Biochemist: The target is a bacterial tRNA (cytidine(34)-2'-O)-methyltransferase: MPRLCLYQPDIAANMGSILRLGACLGTDCEIIGPCGFPFDDARLRRSAMDYIEHVTYRYHTGWDAFNDWRTGENAGRLVLLTTKGATPLHDFRFQADDLLLFGREGAGVPQVVHDSADARVIIPMRAEVRSLNLAQSATITLAEALRQTGQWPQITTPRRR

The starting design is a 94-residue minibinder: EPYVFNFPEVDEDEIRRALRRLGLSEEMIEEVLREIEFHSRGQGFDELRLELDESNPNIFEVTLIEFDDDGRVRRKITITFNLSDQRRRRRRRR

How does it sit?

Structural biologist: Its fourth strand pairs, backbone to backbone, with the target strand around V55 to Y59. The binder's second helix rests against target F39, Y59 and T61, while binder I59 and N82 meet the target helix carrying D68. All structures and changes in binding here are computed, not measured.

Biochemist: Take R to Y at position 74, T to H at 80 and F to I at 81. R74 pairs with the target's backbone, T80 hydrogen-bonds to its R58, and F81 rests on its T61.

Structural biologist: That variant scores far below the start. Y74 lies against target E53 without the old pairing, H80 no longer hydrogen-bonds to R58, and I81 only grazes T61. Binder E61 also loses its salt bridge to R58. Any of these could contribute.

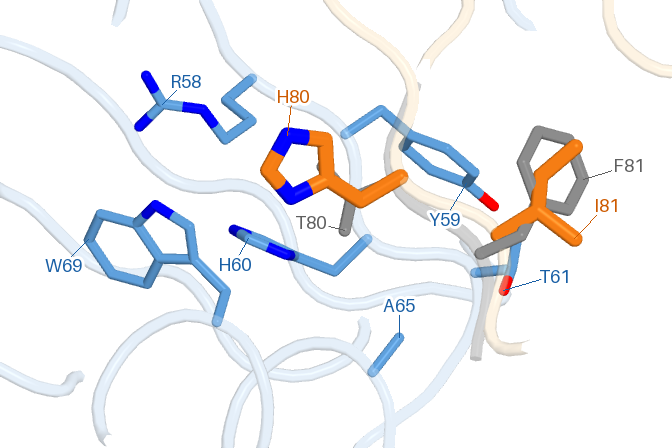
T to H at 80 and F to I at 81 near target R58, H60 and T61, with old side chains gray, new ones orange and target residues blue. Throughout, dashed lines are the polar contacts of just the one model drawn; the text counts only contacts that most of the models share.

Biochemist: What about E to R at 31 with Q to N at 43? The originals just brush target T61 and R45, respectively.

Structural biologist: Computed binding holds about level, so the start stays. R31 still skims T61 and N43 finds no lasting partner, probably leaving little to gain or lose.

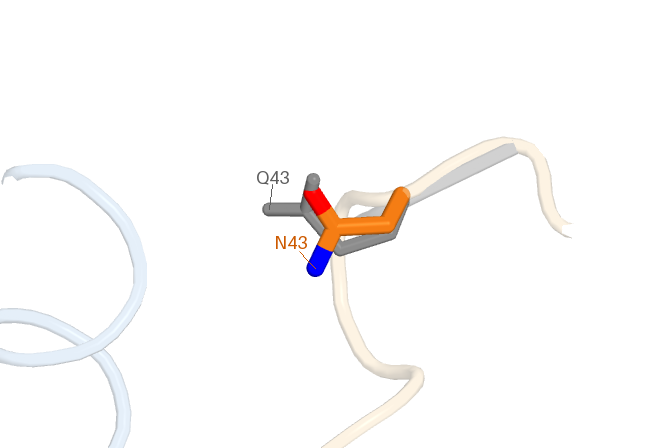
Q to N at 43, with the old binder laid onto the new pose and no target residue close enough to draw.

Biochemist: Binder E61, on the third strand, forms a salt bridge with target R58. Suppose it becomes R?

Structural biologist: Computed binding goes down sharply. R61 has no stable target contact, and binder K76 loses its pairing with target V55 and Y57. A positive charge facing R58 probably repels it and unsettles the strand.

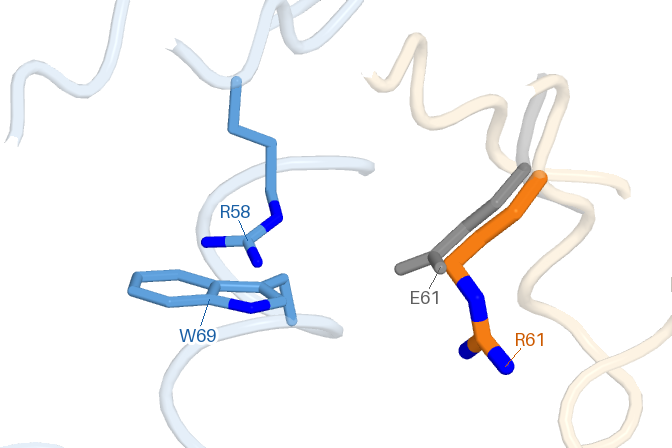
E to R at 61, with target R58 and W69.

Biochemist: And N to F at 82? That asparagine lies against target A65 and hydrogen-bonds to D64 and D68.

Structural biologist: It scores about the same as the start and is not kept. The ring covers those same residues, and binder N58 gains a hydrogen bond to D68, perhaps offsetting the lost ones.

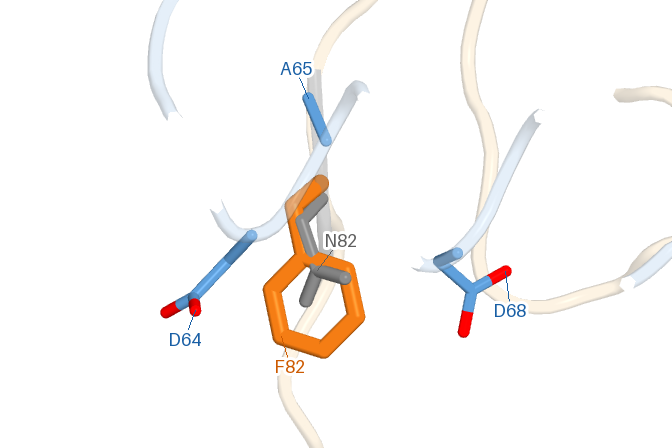
N to F at 82, beside target D64, A65 and D68.

Biochemist: How does F to D at 81 fare, replacing the ring against target T61?

Structural biologist: It is expected to hurt badly. D81 hydrogen-bonds to T61, but binder E35 and the backbone of T80 lose contacts with that threonine. The ring may be supporting the local packing in a way a small, charged group cannot.

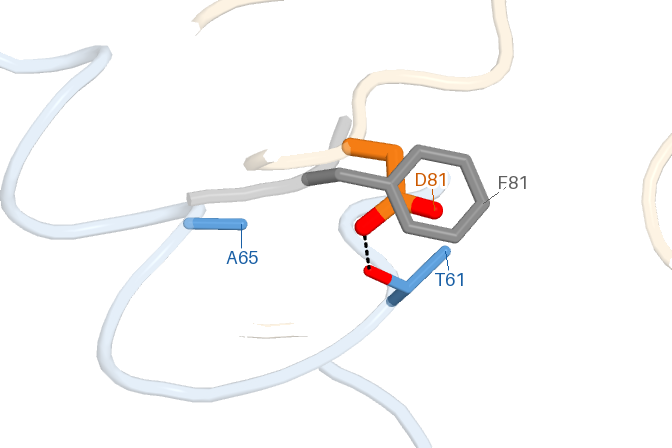
F to D at 81, with target T61 and A65.

Biochemist: Consider T to D at 80, where the threonine touches target H60 and hydrogen-bonds to R58.

Structural biologist: This scores below the start. D80 keeps the backbone pairing and forms a salt bridge with R58, but leaves H60. Stripping water from a carboxylate may cost more than the bridge repays.

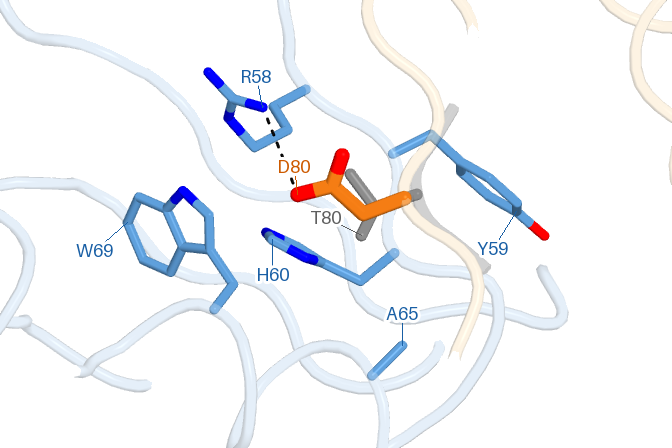
T to D at 80, near target R58, H60 and W69.

Biochemist: Now H to I at 39 with R to E at 72. The histidine sits on target F39 and Y59; the arginine, in a loop, has no regular partner.

Structural biologist: Computed binding goes up, making this the best design so far. I39 meets the same rings, and E72 lightly touches target H54. Binder Q43 now reaches target D40, and binder N56 hydrogen-bonds to T71. A nonpolar side chain plausibly suits the aromatic patch, though the swaps cannot be separated.

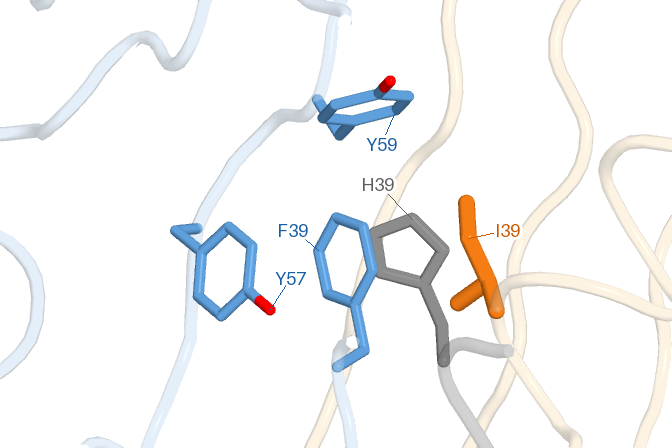
H to I at 39, with target F39, Y57 and Y59.

Biochemist: On that design, what does T to I at 78 do? The threonine pairs with the backbone of target Y57 and Y59 and leans on R58.

Structural biologist: The variant scores above the best design so far and takes its place. Its partners are unchanged, so the contacts alone don't explain it. Isoleucine favors strands, as threonine does, and may cover the hydrocarbon stem of R58 better.

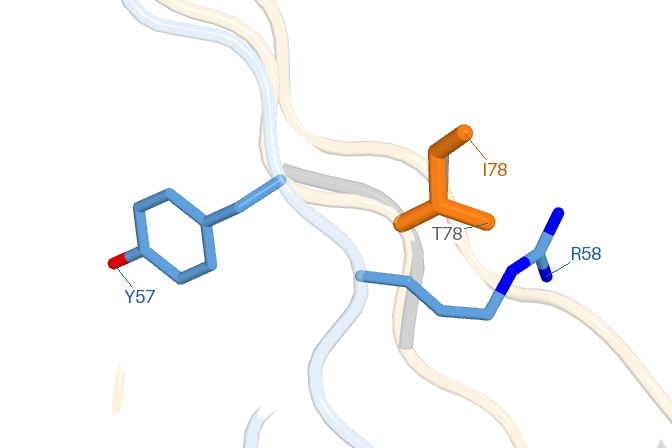
T to I at 78, beside target Y57 and R58.

Biochemist: Along the same strand, take K to Q at 76, I to E at 77 and I to E at 78. These pair with target V55 to Y59, their side chains on T56, Y57 and R58.

Structural biologist: Computed binding goes down steeply. The binder cannot be placed reliably, so no new contacts can be described. Adjacent charges replacing isoleucines may disrupt both strand and packing, but no single swap can be blamed.

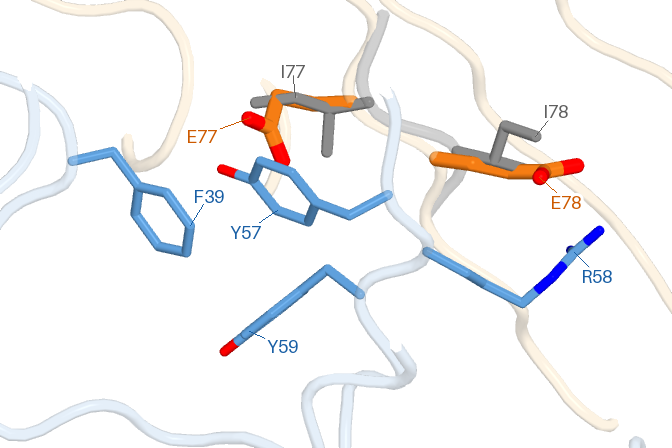
I to E at 77 and 78, laid onto the earlier design's pose near target F39, Y57, R58 and Y59.

Biochemist: What of I to F at 39 with R to Y at 41? I39 contacts target F39 and Y59, while R41 hardly reaches D40.

Structural biologist: Together they are expected to hurt. The new phenylalanine keeps Y59 but misses the target's F39, and Y41 has no firm contact. Binder E35 and Q43 lose packing too. The ring may fit poorly, though the tyrosine could also be responsible.

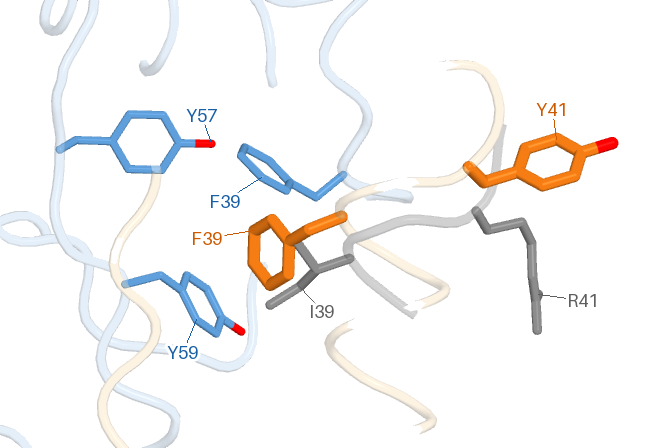
I to F at 39 and R to Y at 41, with target F39, Y57 and Y59.

Biochemist: Binder I59 nestles against target D68 and W69. What if it is trimmed to V?

Structural biologist: Computed binding is essentially unchanged, and isoleucine stays. Valine reaches both residues, so the extra carbon seems dispensable.

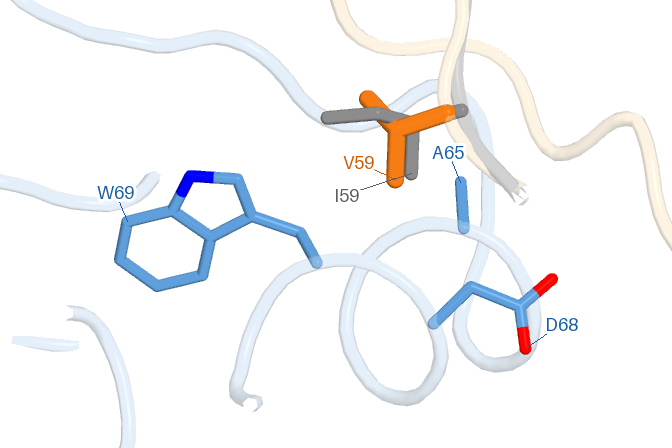
I to V at 59, near target A65, D68 and W69.

Biochemist: Then R to L at 75, N to S at 82 and S to R at 84? R75 touches target M49, N82 touches D64 and A65, and S84 hydrogen-bonds to D68.

Structural biologist: This scores above the best design so far and is carried forward. L75 lies against both M49 and V55, S82 hydrogen-bonds to D68, and R84 forms a salt bridge with it. Binder Q43 also gains hydrogen bonds to target R45 and the F39 backbone. Nonpolar packing and charge pairing could each help, but the credit belongs to the set.

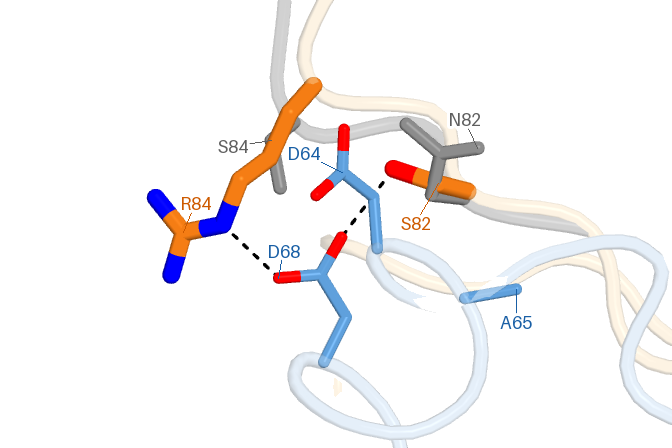
N to S at 82 and S to R at 84, with target D64, A65 and D68.

Biochemist: How about I to R at 39 and N to D at 58? The isoleucine is on target F39 and Y59, the asparagine on D68.

Structural biologist: Computed binding goes down. R39 keeps both rings and hydrogen-bonds to Y59, but D58 puts a negative charge beside target D68. Binder R74 also loses hydrogen bonds to the backbone of target M49 and I52. Repulsion or a charge on the aromatic patch could be the cause.

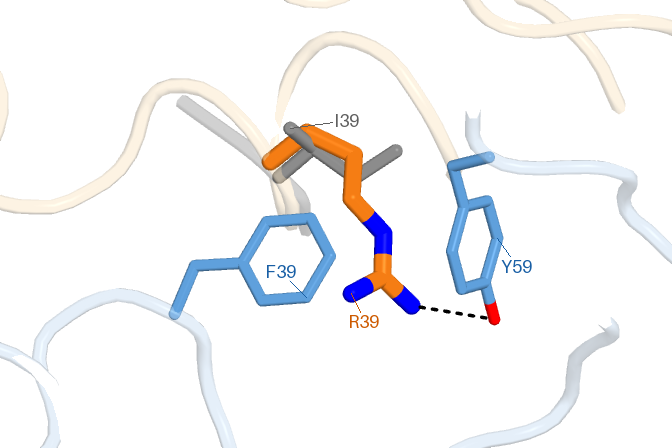
I to R at 39, against target F39 and Y59.

Biochemist: And F to W at 38 with N to L at 58? Binder F38 touches target F39, and N58 touches D68.

Structural biologist: They are expected to make little difference, and neither is kept. W38 extends to target P38 and L58 stays on D68, while binder R84 packs less against that aspartate. Gains and losses may cancel.

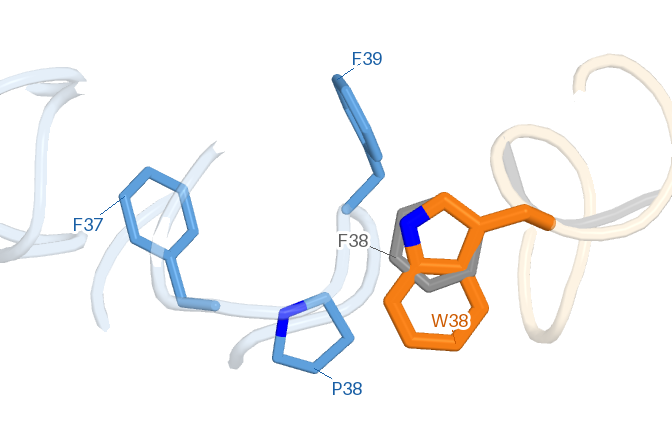
F to W at 38, near target F37, P38 and F39.

Biochemist: Take E to R at 72 with T to L at 80. E72 rests on target H54; T80 hydrogen-bonds to R58 and touches H60 and W69.

Structural biologist: The variant scores level with the best design so far, which stands. R72 remains on H54, and L80 keeps the backbone pairing and lies against R58, H60 and W69. The hydrogen bond to R58 and binder E61's salt bridge both go, suggesting that nonpolar packing can compensate.

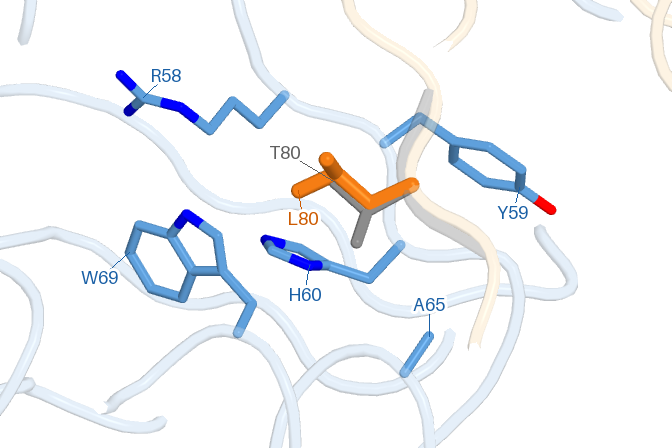
T to L at 80, with target R58, H60 and W69.

Biochemist: Which design comes out best overall?

Structural biologist: The one carrying I39, E72, L75, I78, S82 and R84, which scores far above the start and has a confidently predicted interface: EPYVFNFPEVDEDEIRRALRRLGLSEEMIEEVLREIEFISRGQGFDELRLELDESNPNIFEVTLIEFDDDGEVRLKIIITFSLRDQRRRRRRRR

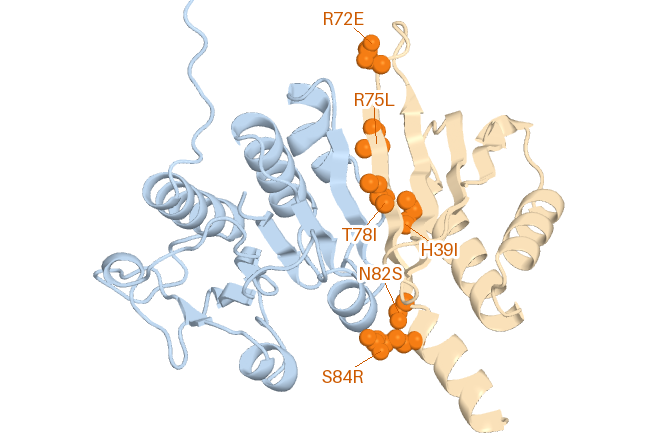
The final complex, with the target pale blue, the binder pale orange and side chains that differ from the start as orange spheres.

Biochemist: So what does this target want from a binder?

Structural biologist: The predictions favor a strand, binder positions 74 to 80, paired with target V55 to T61 and rich in nonpolar side chains. Isoleucine at 78, against target R58, is the one gain traced to a single swap. Around it they favor keeping I77 on target Y57, F81 on T61, E61 opposite R58, and isoleucine or valine at 59 against W69.

With less certainty, since they arrive in groups, they favor isoleucine at 39 on target F39 and Y59, leucine at 75 on M49 and V55, and serine at 82 with arginine at 84 beside D68. Position 72 appears to tolerate either charge, and 80 either threonine or leucine.

Avoid arginine at 61 and aspartate at 80 or 81, and be wary of glutamates at 77 and 78, phenylalanine or arginine at 39, and an acid facing target D68. A new hydrogen bond or salt bridge is no guarantee of better predicted binding when packing is lost with it.